# Editing an antibody Fv against ribosome hibernation promoting factor

The starting design was an antibody Fv modelled across a helix and the neighbouring strands of its target, ribosome hibernation promoting factor.

Target sequence: MQITIRGHHLSITPAIEENIRDRFTQMTKHIDQVNSMQVKLSKDHQLDKRSKKGSANHIAEAIVRLPGIELFAQASADDMYNAITKLTDKLKRQLDKHRKMQLDYQPMEILAT

Starting design: VH: EVKLVESEGGLVQPGSSMKFSCTASGFTFSRYDMAWVRQVPGKGLEWVANIDADTGEADYLDSLKSRFIISRDNAKNILYLQMSSLKSEDTATYYCARANYLGSMDYWGQGTTLTVSS VL: DIVMTQSQKFMSTSVGDRVSVTCKASQNIFFILAWYQQKPGQSPKALIYSASKRQSGVPDRFTGSGSGTDFTLTINNVQSEDLAYFCQQSVDLPYTFGGGTKLEIK

In silico complex, binder last:
Amino acid sequence: MQITIRGHHLSITPAIEENIRDRFTQMTKHIDQVNSMQVKLSKDHQLDKRSKKGSANHIAEAIVRLPGIELFAQASADDMYNAITKLTDKLKRQLDKHRKMQLDYQPMEILAT
Amino acid sequence: EVKLVESEGGLVQPGSSMKFSCTASGFTFSRYDMAWVRQVPGKGLEWVANIDADTGEADYLDSLKSRFIISRDNAKNILYLQMSSLKSEDTATYYCARANYLGSMDYWGQGTTLTVSS
Amino acid sequence: DIVMTQSQKFMSTSVGDRVSVTCKASQNIFFILAWYQQKPGQSPKALIYSASKRQSGVPDRFTGSGSGTDFTLTINNVQSEDLAYFCQQSVDLPYTFGGGTKLEIK
């Protein structure tokens, strides 16, 4: 499994990297082939300078490429671990919905031909 | 063939309530997220609400969430939009739509017009 | 909110022409963009999802391109009908649409 992790305006700690790898591996454990995963973590520095409280300034985004399909999600939170959790939850929901739609699409197209 | 048919629209006074229904056919309704999108004549489209196929959880345009309720009946293949405390700015054509896995609307109903006039 | 801008509200063209409709997002939406067509008096019809993937039944004279913030719907062999085109992002709530571009056929 190929997971590329980048930080944009922040350093990726070993703890953050391990959290990402564990969660993405768990999310994809029942998938035969994952072509690539690209994860980008960032922090919005321009929101730092105000009386900003509870602001969702930690941003996590990912592109997951499977055979014939691309998933994308973005999430933000007041801490990076929560942002990563929201991110992986969104990606899992996309995957589940696509799989359900494929089942519906296949039977109807086959019958039409 | 996918079909989405909205219930008849109407003319109501400000402060009134109204409920639209949308009858779905030609696909397994319970597998698809559904949405309402509205259009003021001569203006752009505005997303109103989504409802999740699996959990039944709803998302709303923030300005509408206190007054609008999206719901679904998977046994009857019907999507609903309950609207309360209607205002003149709610005047629009309302479309029932089916969402794909990325949240794009892949099929649209014919639309139903709500007019809110004092 | 993510603002979707279609800077040309009207475009004049002729039957058979090649035309490009543009859409710009106020922030990165990656490839999570859809295009819709609307005929006068009718509901929108899906053309493109995921920036470049055609919906079933959509002819290949419609092509979508772009990523990030700048997107284009290219229409080859424009037909004789006045049509409006809208873009939409679904990367983050609220989902938002462009203001539309109407082709005026001469």

Nothing was measured at the bench: all structures and effects on binding were computed predictions. Numbering runs sequentially along each chain, not by an antibody scheme. Binder residues are marked heavy or light, and all others belong to the target.

The heavy chain met the helix largely through charge. Heavy Asp33, Asp52 and Asp54 formed salt bridges within the target's basic patch of Arg93, Lys97 and Lys100, while heavy Thr28, Arg31 and Tyr32 gathered around target Asp104. Heavy Tyr101 lay between helix and strand. Light Phe30, Phe31, Ile32 and Val91 surrounded target Phe72 on the strands.

Each variant was compared with the reference, the best design up to that point.

## Heavy S104A

Heavy S104A left predicted affinity about the same and was not kept. Neither serine nor alanine at this CDR-H3 position made lasting contact with the target. Elsewhere, heavy Arg98 gained a hydrogen bond to Tyr105, and heavy Asp52 lost its salt bridge to Arg93.

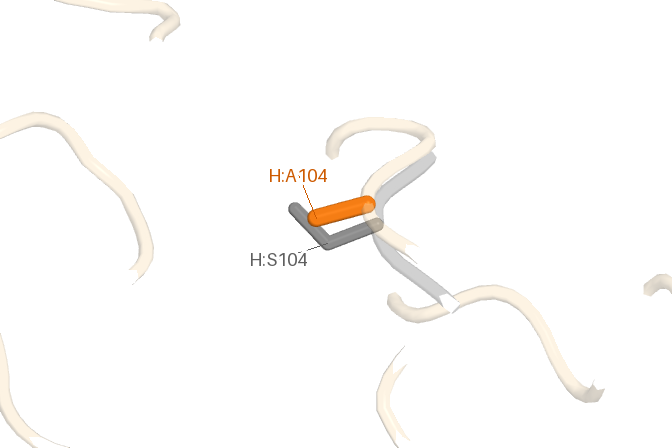
Heavy S104A, with the old side chain gray and the new one orange; target residues, blue in close-ups, are too distant to appear here. Each close-up shows one of several predicted models, with close polar atoms joined by dashes; the text counts only contacts that most of the models share.

## Heavy Y101H

Heavy Y101H was predicted to diminish binding and was dropped. The CDR-H3 tyrosine had touched Ile69 and Leu71 on the strand and Lys97, His98 and Met101 on the helix, and had hydrogen-bonded to the Glu70 backbone. The variant could not be placed reliably, but the smaller, more polar histidine probably spanned this groove less well.

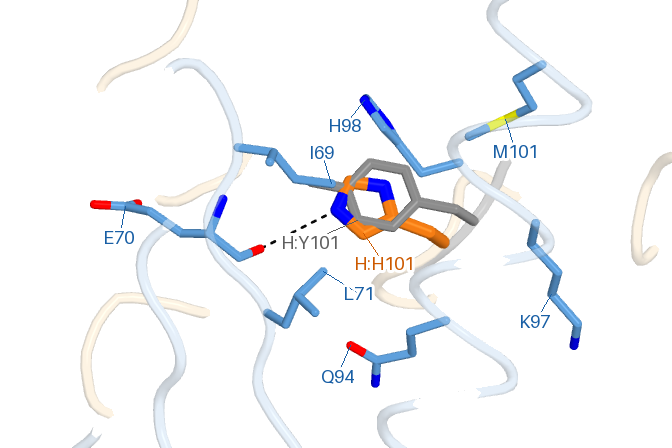
Heavy Y101H, with target residues including Ile69, Glu70, Leu71, Lys97, His98 and Met101.

## Light F31W

With light F31W, predicted affinity fell, so the reference stood. The CDR-L1 phenylalanine had rested against Ile63, Glu70 and Phe72. Tryptophan may have been too bulky for that spot, though the modelled arrangement was too uncertain to tell.

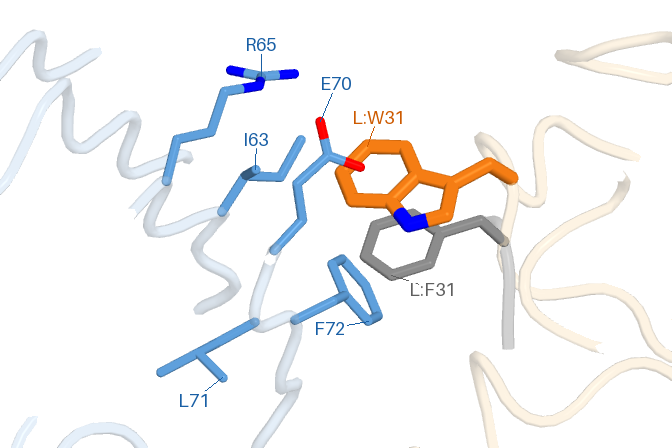
Light F31W, with target Ile63, Arg65, Glu70, Leu71 and Phe72.

## Heavy R31D

Heavy R31D ranked about level with the reference and was not adopted. The CDR-H1 arginine had touched Leu103 and paired with Asp104. Aspartate formed a salt bridge with Lys100 instead, the Fv shifted, and heavy Tyr101 reached Gln94. With both charges on offer nearby, one ion pair apparently substituted for the other.

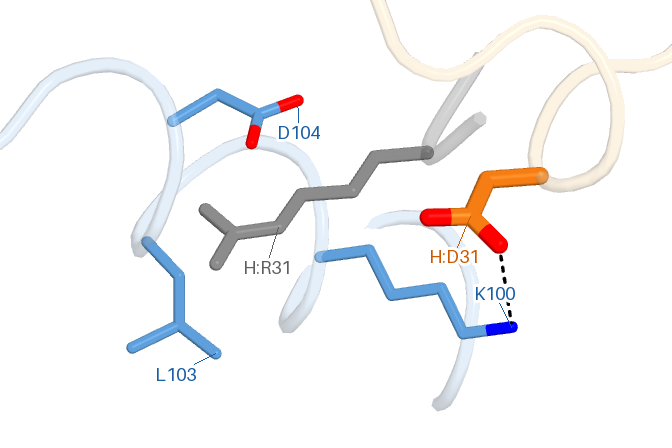
Heavy R31D, with target Lys100, Leu103 and Asp104.

## Light I32V

Light I32V was predicted to stabilize the complex and became the reference. Both side chains at this CDR-L1 position leaned on Phe72, so the contacts did not explain the gain. Valine, one carbon smaller, may have fitted more easily beside the ring.

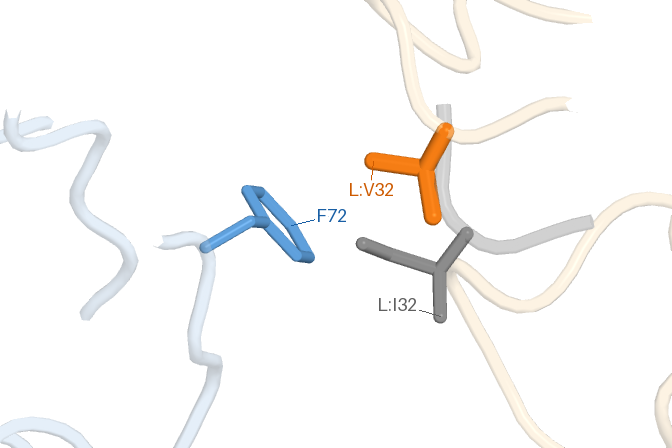
Light I32V, with target Phe72.

## Heavy Y32N

Predicted binding held steady with heavy Y32N, which was not carried forward. The CDR-H1 tyrosine had lain against Met101, whereas asparagine only grazed Met101 and Asp104. Heavy Arg31 also lost its salt bridge to Asp104, suggesting that neither the ring nor that ion pair was essential.

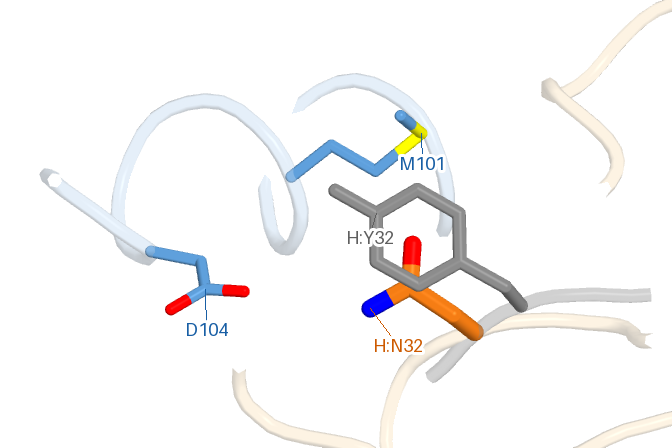
Heavy Y32N, with target Met101 and Asp104.

## Light F30Y

Predicted affinity rose with light F30Y, which joined light I32V in the reference. Phenylalanine in this CDR-L1 position had contacted Glu61, Ile63 and Phe72. Tyrosine kept the two hydrophobic contacts and hydrogen-bonded to Glu61. Its hydroxyl plausibly suited the boundary between a nonpolar patch and a carboxylate.

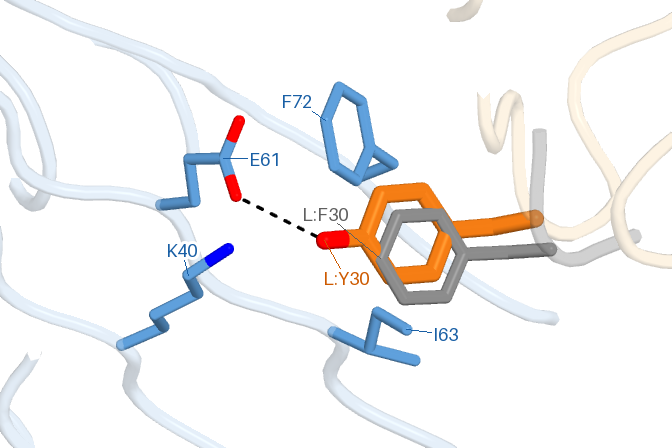
Light F30Y, with target Lys40, Glu61, Ile63 and Phe72.

## Heavy D33G

Heavy D33G gave a poorer predicted binder and was discarded. In the reference, this CDR-H1 aspartate lay against Lys97 and formed salt bridges with both Lys97 and Arg93. Glycine made no persistent contact, which probably left the basic face of the helix short of a counter-charge.

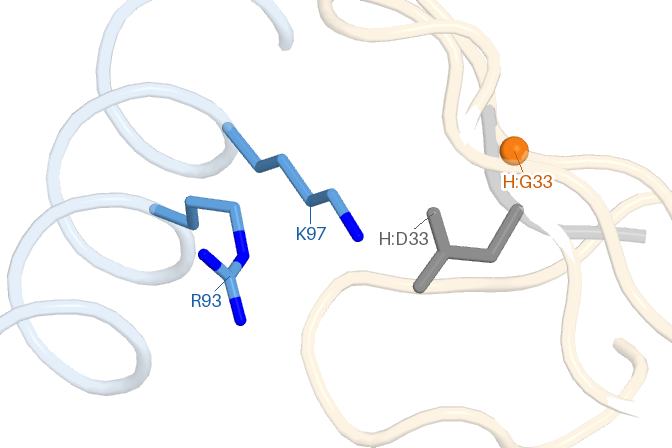
Heavy D33G, with target Arg93 and Lys97.

## Heavy D54F

Heavy D54F was predicted to destabilize the complex, and the aspartate stayed. Its salt bridge from CDR-H2 to Arg93 gave way to phenylalanine contacts with Lys97 and Lys100. A ring can lie along lysine's hydrocarbon stem, but here that seemed a poor exchange for the charge.

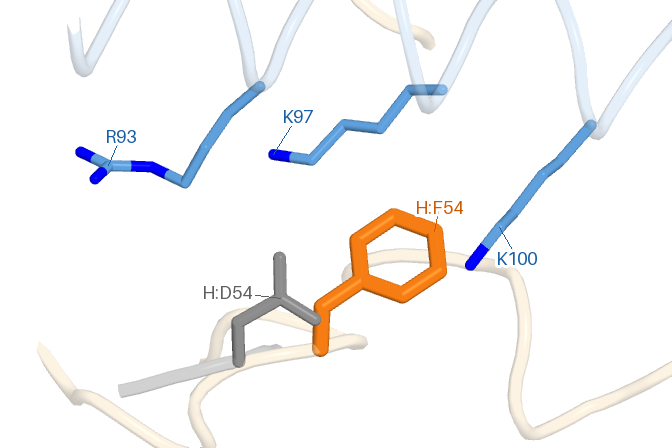
Heavy D54F, with target Arg93, Lys97 and Lys100.

## Heavy Y32F

Heavy Y32F made little difference to predicted affinity, and the reference was retained. Phenylalanine covered Met101 as tyrosine had, and the backbone of heavy Thr28 gained a hydrogen bond to Asp104. The hydroxyl appeared dispensable, in keeping with the tolerance for asparagine here.

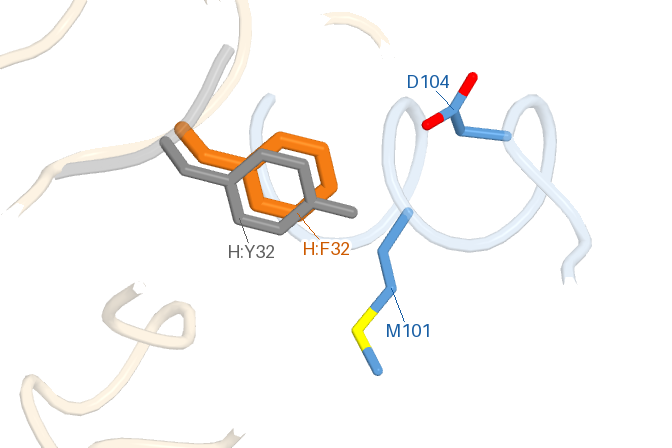
Heavy Y32F, with target Met101 and Asp104.

## Heavy R31Y

Heavy R31Y was predicted to boost binding and was added to the reference. Arginine had touched Lys100, hydrogen-bonded to its backbone and paired with Asp104. Tyrosine gave up those polar links and lay against both residues. The heavy Thr28 backbone gained a hydrogen bond to Asp104, while heavy Asp54 came near the similarly charged Asp96. Since arginine and aspartate had ranked alike, ring packing may have mattered more here than either charge.

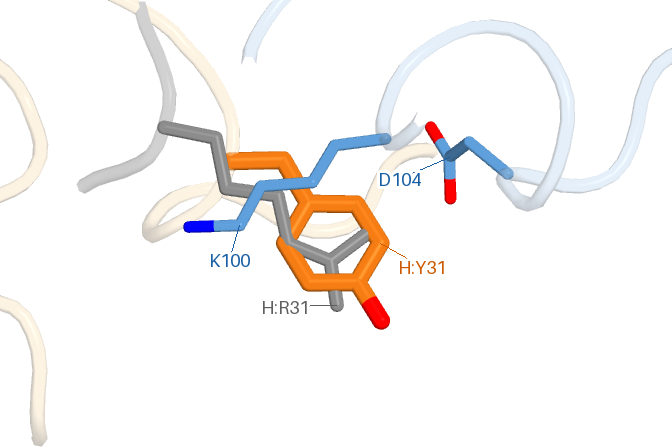
Heavy R31Y, with target Lys100 and Asp104.

## Light F31I

The light F31I variant ranked worse and was set aside. Phenylalanine had spread across Ile63, Glu70, Leu71 and Phe72, but isoleucine merely brushed Glu70. Heavy Tyr101 gained a hydrogen bond to the Glu70 backbone and heavy Asp54 moved clear of Asp96, evidently without making up the loss. With tryptophan also disfavored, this site seemed to prefer the size and flat shape of a phenyl ring.

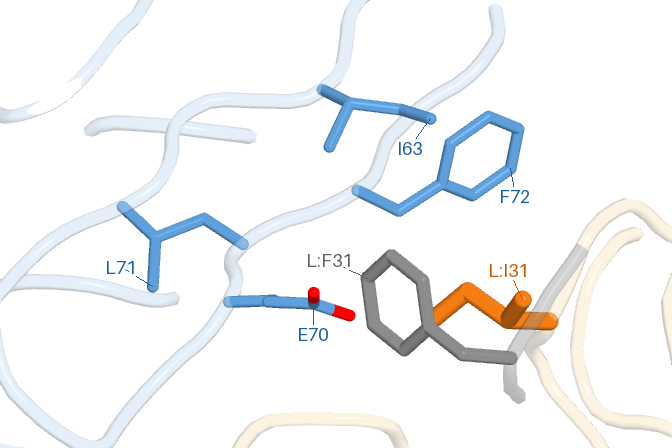
Light F31I, with target Ile63, Glu70, Leu71 and Phe72.

## Heavy D33H

Predicted affinity fell sharply with heavy D33H, and the edit was rejected. Histidine still touched Lys97 but lacked the aspartate's salt bridge, and heavy Asp52 switched from Lys97 to Arg93. Heavy Tyr101 lost contact with His98, as did light Phe31 with Leu71. New hydrogen bonds linked the heavy Ala99 backbone to Lys97 and heavy Tyr101 to the Glu70 backbone. Stripping Lys97 of both acidic partners was the likely main cost, consistent with the glycine result.

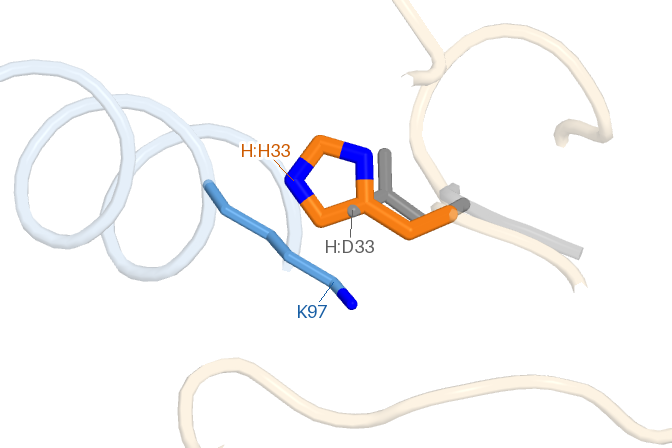
Heavy D33H, with target Lys97.

## Heavy N100R

Heavy N100R was roughly neutral for predicted binding and was not kept. The CDR-H3 asparagine had sat against Met101, which arginine scarcely reached. Heavy Tyr101 gained its hydrogen bond to the Glu70 backbone while light Phe31 lost Leu71, small changes that may have cancelled out.

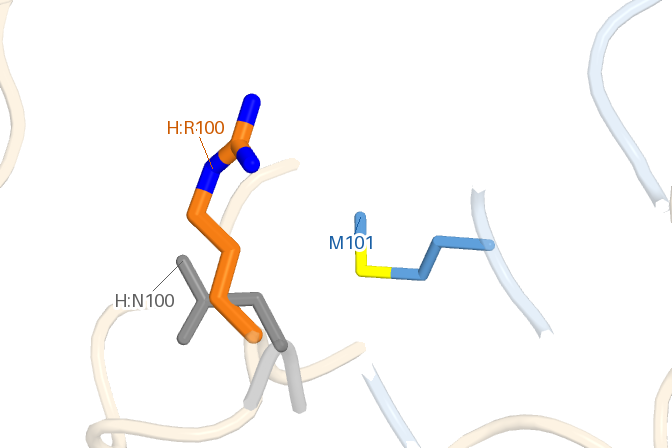
Heavy N100R, with target Met101.

## Light Y30M

Light Y30M ranked on a par with the reference, so tyrosine remained. Methionine preserved the contacts with Ile63 and Phe72 but not the hydrogen bond to Glu61. The Fv shifted, bringing light Val91 against Gln74. The hydrogen bond therefore looked replaceable, perhaps offset by the adjusted packing.

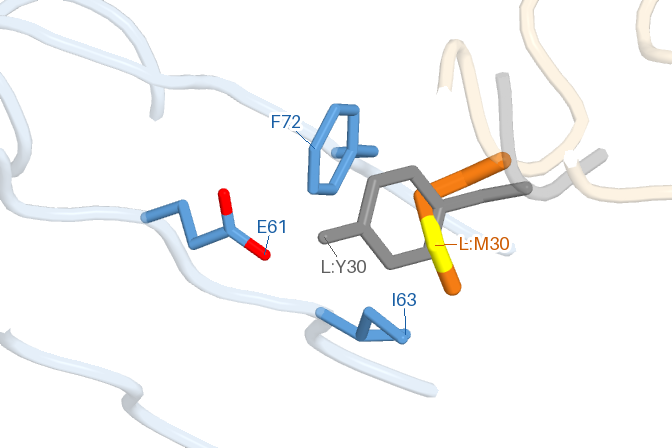
Light Y30M, with target Glu61, Ile63 and Phe72.

## Final design: light I32V, light F30Y and heavy R31Y

The best design combined these three edits. It was a far better predicted binder than the start, and its interface was modelled with confidence.

Final sequence: VH: EVKLVESEGGLVQPGSSMKFSCTASGFTFSYYDMAWVRQVPGKGLEWVANIDADTGEADYLDSLKSRFIISRDNAKNILYLQMSSLKSEDTATYYCARANYLGSMDYWGQGTTLTVSS VL: DIVMTQSQKFMSTSVGDRVSVTCKASQNIYFVLAWYQQKPGQSPKALIYSASKRQSGVPDRFTGSGSGTDFTLTINNVQSEDLAYFCQQSVDLPYTFGGGTKLEIK

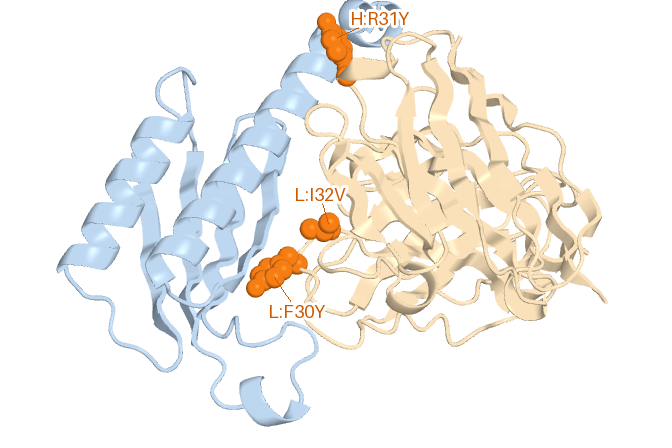
The whole final complex, with the target pale blue, the binder pale orange and the side chains changed from the start as orange spheres.

## What this target wants from a binder

Along the basic helix, the predictions favored acidic side chains, above all heavy Asp33 facing Lys97 with heavy Asp52 beside it, and also heavy Asp54 near Arg93 and Lys100. They favored tyrosine at heavy 101, bridging helix and strand, and at heavy 31, against Lys100 and Asp104.

Around Ile63 and Phe72, they favored closely fitted hydrophobic groups: phenylalanine at light 31, valine over isoleucine at light 32, and tyrosine or methionine at light 30. Heavy 32, 100 and 104 tolerated the substitutions tried.

The edits to avoid, by these predictions, were those that removed the acid at heavy 33 or 54, shrank heavy Tyr101 to histidine, or replaced light Phe31 with a larger ring or a branched aliphatic side chain.